Substitutions in a minibinder against a NADAR domain

The binder covers two helices of its target, the loop that joins them and a few flanking loop residues. This surface mixes exposed hydrophobic side chains with acidic and other polar ones. The target is a NADAR domain-containing protein from Micromonospora sp. CB01531, and the 94-residue minibinder meets it mainly through the binder's third and fourth helices.

Target sequence: MVNHHKVIINSFTGEYSFLSNFYQRSFVLWGIEFPTAEHAFQAGKTLDMDERRLIAAVLTPGFAKSMGRQVLLRPYWNEFYRYEVMEEVLQAKFSDPDLLARLEATAPSLLIEGNTWGDQTWGVSRGQGHNLLGWMLMRIRDDVATG

Starting binder: QKKREEEFERAAMKLLMKKYKENGKFSPEDLEAILKEFLKEFPDFDFATVFEIIAVSLFKFFKIARRKGASEETLKNLLKFAEDFNEFFRRIAQ

Co-folded model of the target and the binder:
């Protein structure tokens, strides 16, 4: 399942699709069931629980992203809260023992969210980016306290 | 295509406002009727695109209604309608 010969996993597709925020595996966060990490991340842009439930209710992560563009962002979203929310989302997603085991099996590979749509904050596009999604995933994977 | 999407978005908000002004609420009968009307008027869009635009429009409408001081009963009706609309799509997408 895990390709132990790879030094770098740079595409969250195929056997690694579970690393993608678009992966269809529900989890609970803030008392709401979210179909994907993307739904939860977009819902985290607002503190309004009704808006969060509406975002959680749409079928696809693409719809969730469209709705997320409509929220009035929390103060300091771009400076602080998007990072805390993403960490919160990933911790909840990977509280699922099966997903956590799959994530742990990627060690010691470097995880890079490679993309073609220009996201250089969470991933790497055209050879550049901070890859924060990859680093958060590796932090969860490598944390000895995770059980 | 983009020009048609903007036209659809404006038409969706206009219809939602009209229905709200007529009845002060959305009924279960409105769920299918709204979808059917837009599929007929915008036959050049696939079902998923039509559905996405309406779903986003309902979200915008909820936010506008809340900003304008709509009653708790009205907001509860809007939430329920939006949830039911999305649930309808989930059932037919399977």
């Amino acid at each position: 399942m895990v390709n132990h010969h790879k030094v770098i996993i740079n595409s969250f597709t195929g056997e690694y699709s579970f690393l993608s925020n678009f992966y269809q595996r529900s989890f609970v966060l803030w008392g709401i069931e979210f179909p994907t990490a993307e739904h939860a991340f977009q819902a985290g842009k607002t503190l309004d629980m009704d808006e969060r439930r509406l975002i959680a209710a749409v079928l696809t992560p693409g719809f969730a992203k469209s709705m997320g563009r409509q929220v009035l962002l929390r103060p300091y979203w771009n400076e602080f809260y998007r990072y805390e929310v993403m960490e919160e989302v990933l911790q909840a997603k990977f509280s699922d023992p099966d997903l956590l085991a799959r994530l742990e099996a990627t060690a010691p590979s470097l995880l890079i969210e490679g993309n073609t749509w220009g996201d250089q904050t969470w991933g790497v596009s055209r050879g550049q980016g901070h890859n924060l999604l990859g680093w958060m995933l590796m932090r969860i994977r490598d944390d000895v306290a995770t059980g | 295509q983009k020009k048609r999407e903007e036209e659809f978005e404006r038409a969706a908000m206009k219809l939602l406002m009209k229905k709200y002004k007529e009845n002060g609420k959305f009924s279960p009968e409105d769920l299918e009727a709204i979808l059917k009307e837009f599929l007929k008027e915008f036959p050049d869009f696939d079902f998923a695109t039509v559905f996405e635009i309406i779903a986003v429009s309902l979200f915008k409408f909820f936010k506008i209604a809340r900003r304008k001081g709509a009653s708790e009963e009205t907001l509860k009706n809007l939430l329920k309608f939006a949830e039911d609309f999305n649930e309808f799509f989930r059932r037919i997408a399977q």

Every structure and change in binding described here is computed, not measured. Substitutions are always in the binder. Each candidate is built on and compared with the template, the best design so far.

Candidate 1. p.Phe59Pro replaces a helix 3 ring that rests against target Glu51, Leu54, Ile55, Met67, Gln70 and Val71. Predicted engagement of the target wanes sharply, and the template stays. The variant has no reliable docked position. Proline probably does double harm, removing a ring that spans both target helices and disrupting the binder's helical hydrogen bonding.

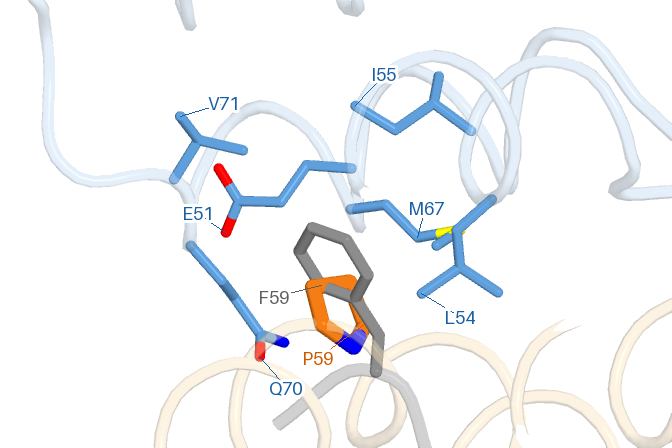
The p.Phe59Pro site with target Glu51, Leu54, Ile55, Met67, Gln70 and Val71, showing the old side chain in gray, the new one in orange and target residues in blue. Dashes in these pictures mark polar contacts in a single prediction; a bond that most other predictions lack is treated as absent in the text.

Candidate 2. p.Val56Ile lengthens a helix 3 side chain lying against target Gln70. The predicted effect on binding is about neutral, so valine is kept. Isoleucine only grazes target Ser66 and Met67, suggesting that its extra carbon finds little to fill.

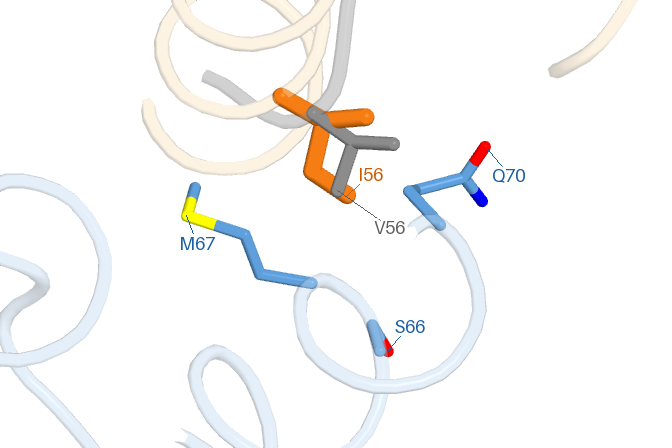
The p.Val56Ile site with target Ser66, Met67 and Gln70.

Candidate 3. p.Glu52Asp/p.Phe59Lys changes the same ring together with helix 3 Glu52, which leans on target Phe63 and hydrogen-bonds to target Ser66. When the pair is introduced, the modelled complex is far weaker, and neither is retained. Placement on the target is uncertain. Aspartate may fall short of the serine, and lysine would bring a charge among hydrophobic side chains, but their effects cannot be separated.

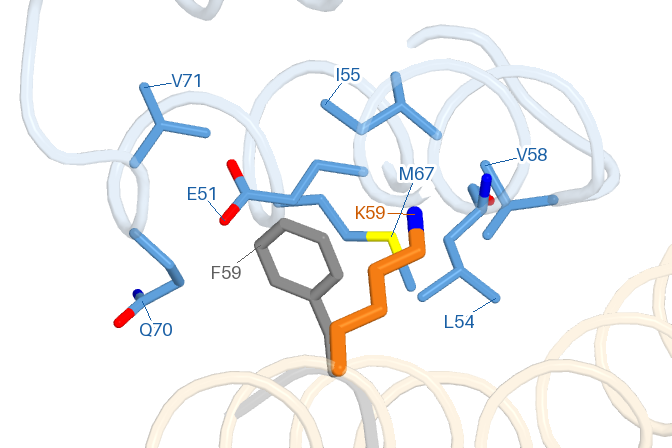
The p.Phe59Lys site, with the variant laid onto the template's pose, beside target Leu54, Ile55, Val58, Met67 and neighbors.

Candidate 4. p.Ala55Arg/p.Arg66Ile alters two helix 3 residues: Ala55 brushes target Met67, and Arg66 forms salt bridges with target Asp48 and Glu51. With these substitutions, the binder's predicted hold loosens greatly, and the template stands. No dependable arrangement emerges. Isoleucine cannot pair with the acids, and arginine may be too large for position 55; either could be responsible.

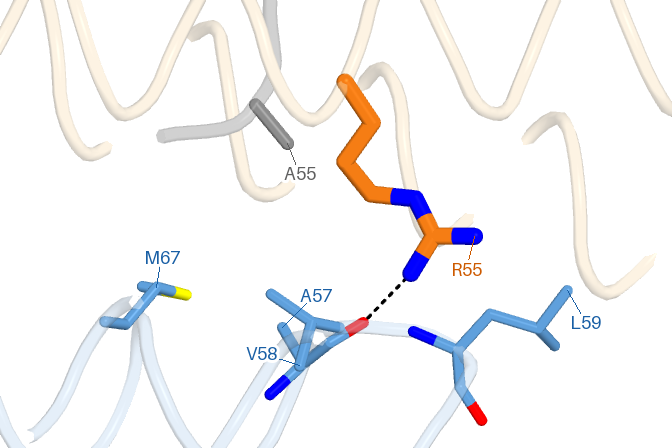
The p.Ala55Arg site with target Ala57, Val58, Leu59 and Met67.

Candidate 5. p.Phe59Leu/p.Arg90Lys exchanges the ring spanning the target helices and a helix 4 arginine that lies on target Leu59 and hydrogen-bonds to the backbone of target Ala57. My guess, from the prediction, is that the pair greatly weakens binding, and it is set aside. The docking is unresolved. Both changes are conservative, yet leucine lacks the ring's breadth and lysine the arginine's spread of hydrogen-bond donors, so either may matter.

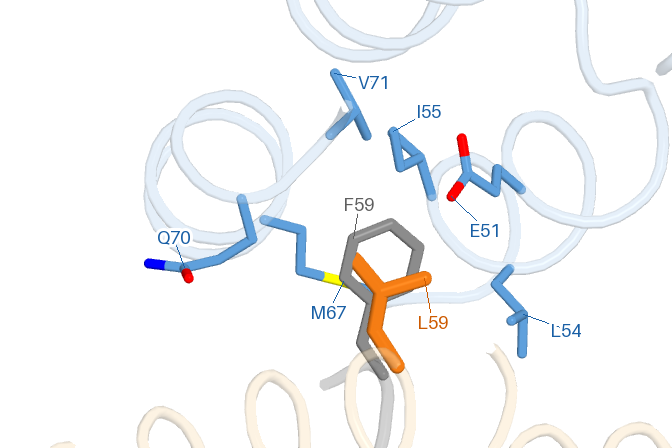
The p.Phe59Leu site with target Glu51, Leu54, Ile55, Met67, Gln70 and Val71.

Candidate 6. p.Ala55Ile/p.Lys60Leu acts on helix 3, where Ala55 skims target Met67 and Lys60 rests on target Gln70. Computed engagement wanes, and the template is unchanged. There are no trustworthy new contacts to inspect. Both candidates that enlarge Ala55 lose ground, hinting at limited room, though each carries a second substitution.

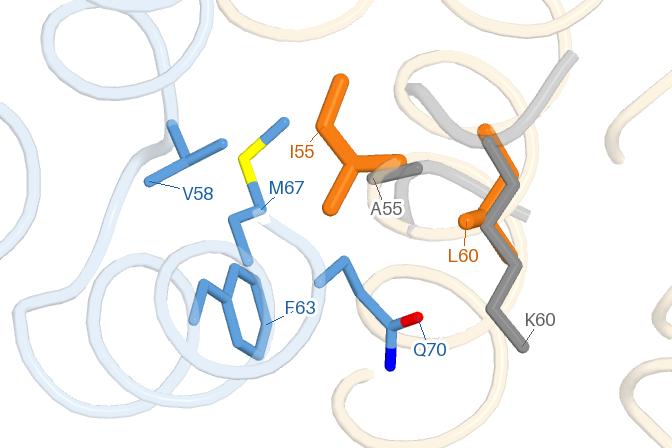
The p.Ala55Ile/p.Lys60Leu sites with target Val58, Phe63, Met67 and Gln70.

Candidate 7. p.Phe59Ala/p.Lys63Ser shortens the Phe59 ring and a helix 3 lysine that lies along target Glu51 and hydrogen-bonds to the backbone of target Gln70. The predicted effect is severely detrimental, and both are dropped. The binder finds no well-defined seat. Alanine would leave the hydrophobic patch uncovered, while serine probably cannot reach the lysine's partners.

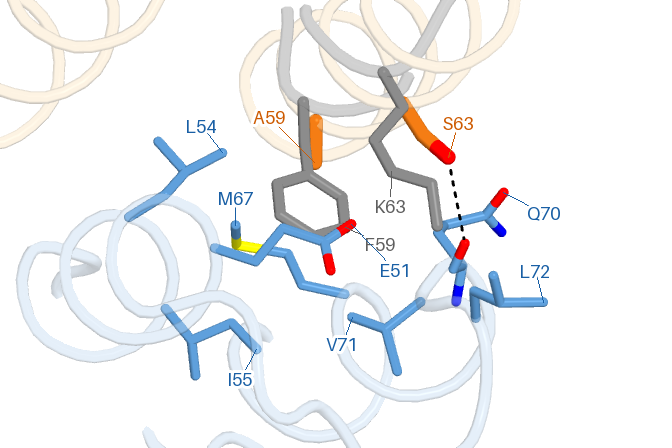
The p.Phe59Ala/p.Lys63Ser sites with target Glu51, Leu54, Ile55, Met67, Gln70, Val71 and Leu72.

Candidate 8. p.Phe51Ala removes a helix 3 ring that makes only glancing contact with target Phe63. When it is introduced, the predicted complex is tighter, and this variant becomes the template. Despite its size, Ala51 sits against target Phe63. The bulkier ring may have kept the two surfaces from settling together.

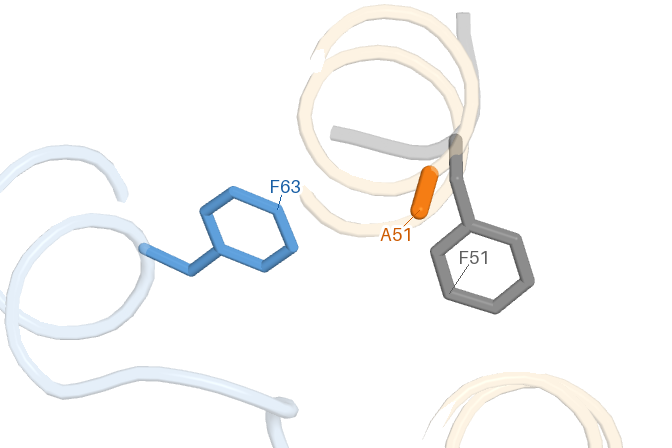
The p.Phe51Ala site with target Phe63.

Candidate 9. p.Arg90Glu reverses the charge of the helix 4 arginine, which in the current template rests on target Leu59. With it, the modelled hold loosens drastically, so arginine stays. No credible pose is found. Glutamate offers less length to lay over the leucine and cannot donate a hydrogen bond to the nearby target backbone, which may explain the loss.

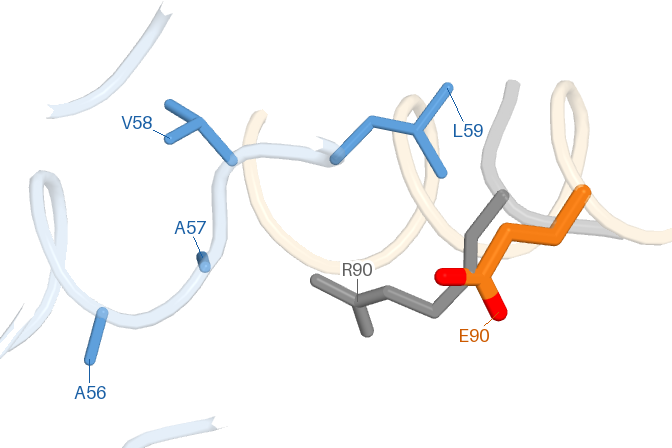
The p.Arg90Glu site with target Ala56, Ala57, Val58 and Leu59.

Candidate 10. p.Phe62Leu/p.Phe89Ser replaces two rings: Phe62 in helix 3 contacts target Asp50 and Leu54, and Phe89 in helix 4 now just reaches target Leu59. The prediction suggests that the pair weakens binding, and it is not carried forward. Its position on the target is unclear. Lost hydrophobic surface, at the interface or within the binder, is a plausible cause that cannot be assigned to either site.

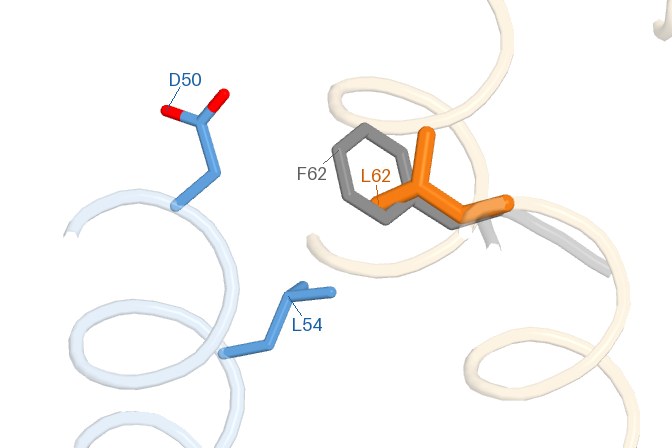
The p.Phe62Leu site with target Asp50 and Leu54.

Candidate 11. p.Lys60Leu/p.Glu83Tyr revisits the lysine on target Gln70 and changes a helix 4 glutamate that scarcely meets target Ala57. Predicted engagement intensifies, and both enter the template. Leu60 keeps the contact with target Gln70, while Tyr83 spreads across target Arg53, Leu54 and Ala57. That added coverage is a likely contributor, although neither substitution is tested alone. Leucine's tolerance here casts more suspicion on Ile55 in candidate 6.

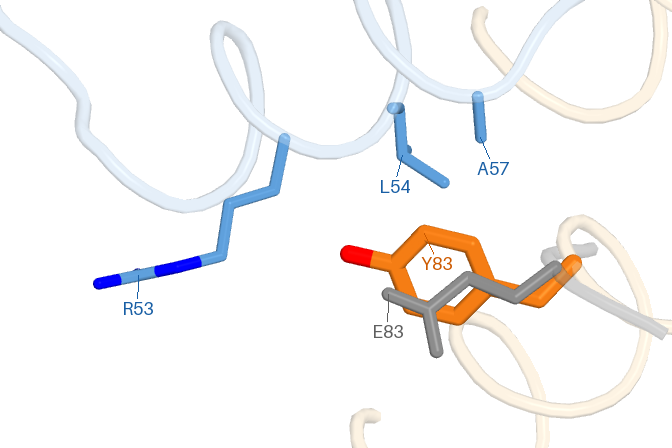
The p.Glu83Tyr site with target Arg53, Leu54 and Ala57.

Candidate 12. p.Ile64Gln/p.Phe89Tyr changes helix 3 Ile64, which has no lasting target contact, and Phe89, which in this template lies on target Leu59 and Phe63. The computed effect on binding is favorable, and both are adopted. Tyr89 keeps the same partners, and Gln64 remains off the interface. Both add polarity, which could suit partly exposed sites, but the contacts do not explain the gain.

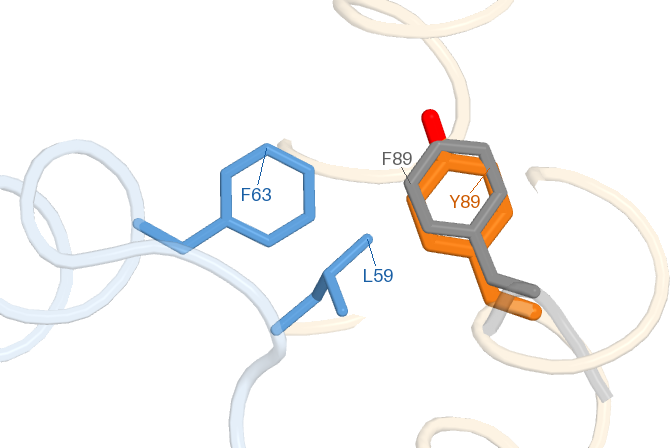
The p.Phe89Tyr site with target Leu59 and Phe63.

Candidate 13. p.Phe59Leu/p.Ala82Leu combines a change to the ring, still spanning both target helices, with one to a helix 4 alanine that grazes target Leu54. When these are introduced, the modelled complex is much weaker, and the template stays. No convincing pose remains. Leu82 may crowd the interface, but Leu59 is shared with candidate 5, which also lost heavily.

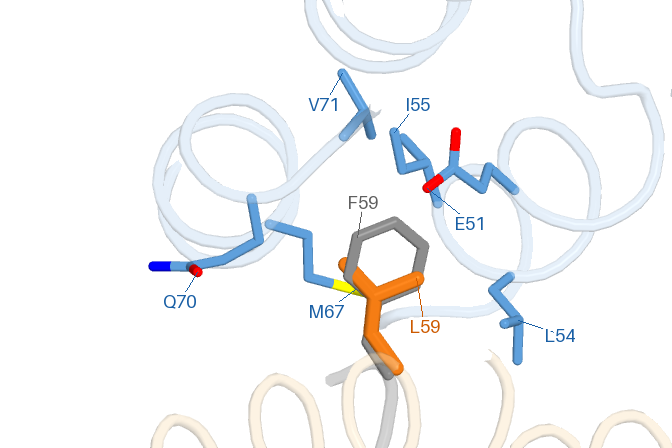
The p.Phe59Leu site with target Glu51, Leu54, Ile55, Met67, Gln70 and Val71.

Candidate 14. p.Asp46Ser/p.Ala48Glu alters a loop aspartate with no persistent target contact and a helix 3 alanine that brushes target Phe63. With the pair, the predicted hold tightens, and this becomes the template. Glu48 lies against target Phe63, probably through the nonpolar stem of its side chain. Ser46 stays clear of the target but might help cap helix 3, so the credit cannot be divided.

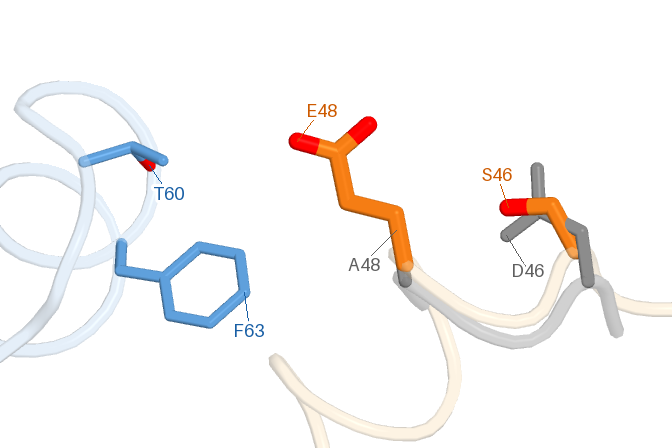
The p.Asp46Ser/p.Ala48Glu sites with target Thr60 and Phe63.

Candidate 15. p.Lys25Thr/p.Phe59Leu changes a loop lysine that has no regular contact with the target, along with the ring between the target helices. My reading of the prediction is that binding weakens greatly, and neither is kept. Docking is again uncertain. With Lys25 off the interface and every Leu59 variant faring badly, loss of the ring is the likeliest cause.

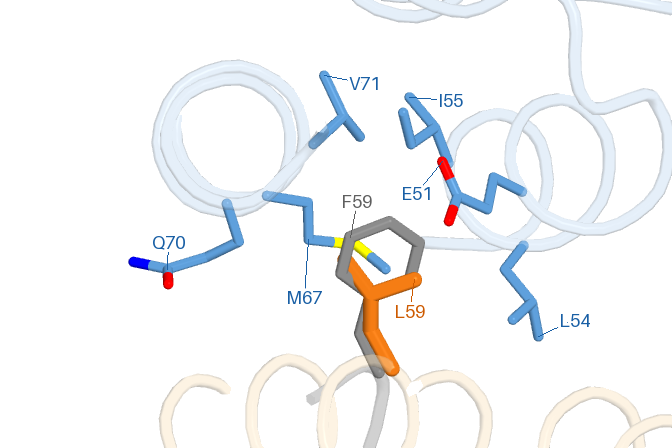
The p.Phe59Leu site with target Glu51, Leu54, Ile55, Met67, Gln70 and Val71.

The best design is candidate 14, carrying p.Asp46Ser/p.Ala48Glu/p.Phe51Ala/p.Lys60Leu/p.Ile64Gln/p.Glu83Tyr/p.Phe89Tyr. It is predicted to bind far better than the starting binder, and its interface is modelled with confidence. In that model, binder Glu9 in helix 1 also hydrogen-bonds to target Gln70, and binder Lys63 forms a salt bridge with target Glu51.

Final binder: QKKREEEFERAAMKLLMKKYKENGKFSPEDLEAILKEFLKEFPDFSFETVAEIIAVSLFLFFKQARRKGASEETLKNLLKFAYDFNEFYRRIAQ

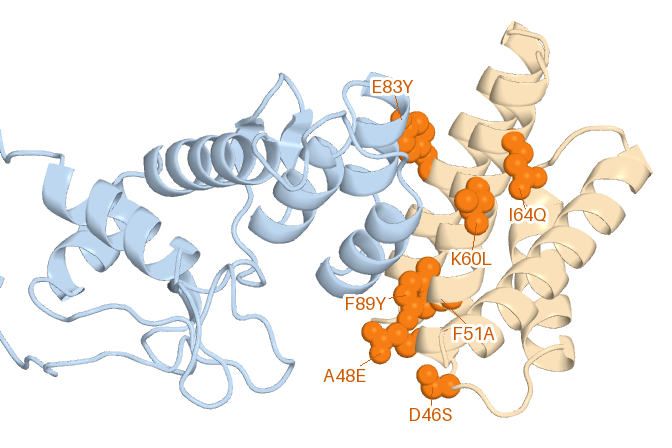
The whole final complex, with the target pale blue, the binder pale orange and side chains that differ from the start as orange spheres.

The predictions favor, above all, phenylalanine at binder position 59, over the patch formed by target Leu54, Ile55, Met67 and Val71. Around it, the favored design keeps binder Lys63 and Arg66 facing the target's acidic edge at Asp48 and Glu51, binder Glu52 bonded to target Ser66, and binder Arg90 on target Leu59 and the backbone of target Ala57. Of these four, only Arg90 is tested alone.

Target Phe63 appears best met by a small residue at binder position 51, with Glu48 and Tyr89 alongside. Binder Tyr83 and Phe62 supply aromatic cover along the target helix bearing Asp50 and Leu54, while binder Val56 and Leu60 rest on target Gln70; isoleucine at 56 adds no predicted benefit. The predictions argue against replacing binder Phe59 or placing an acid at 90 and, less firmly because those substitutions come in pairs, against adding bulk at 55 or 82, shrinking the rings at 62 and 89, or removing the positive charges at 63 and 66.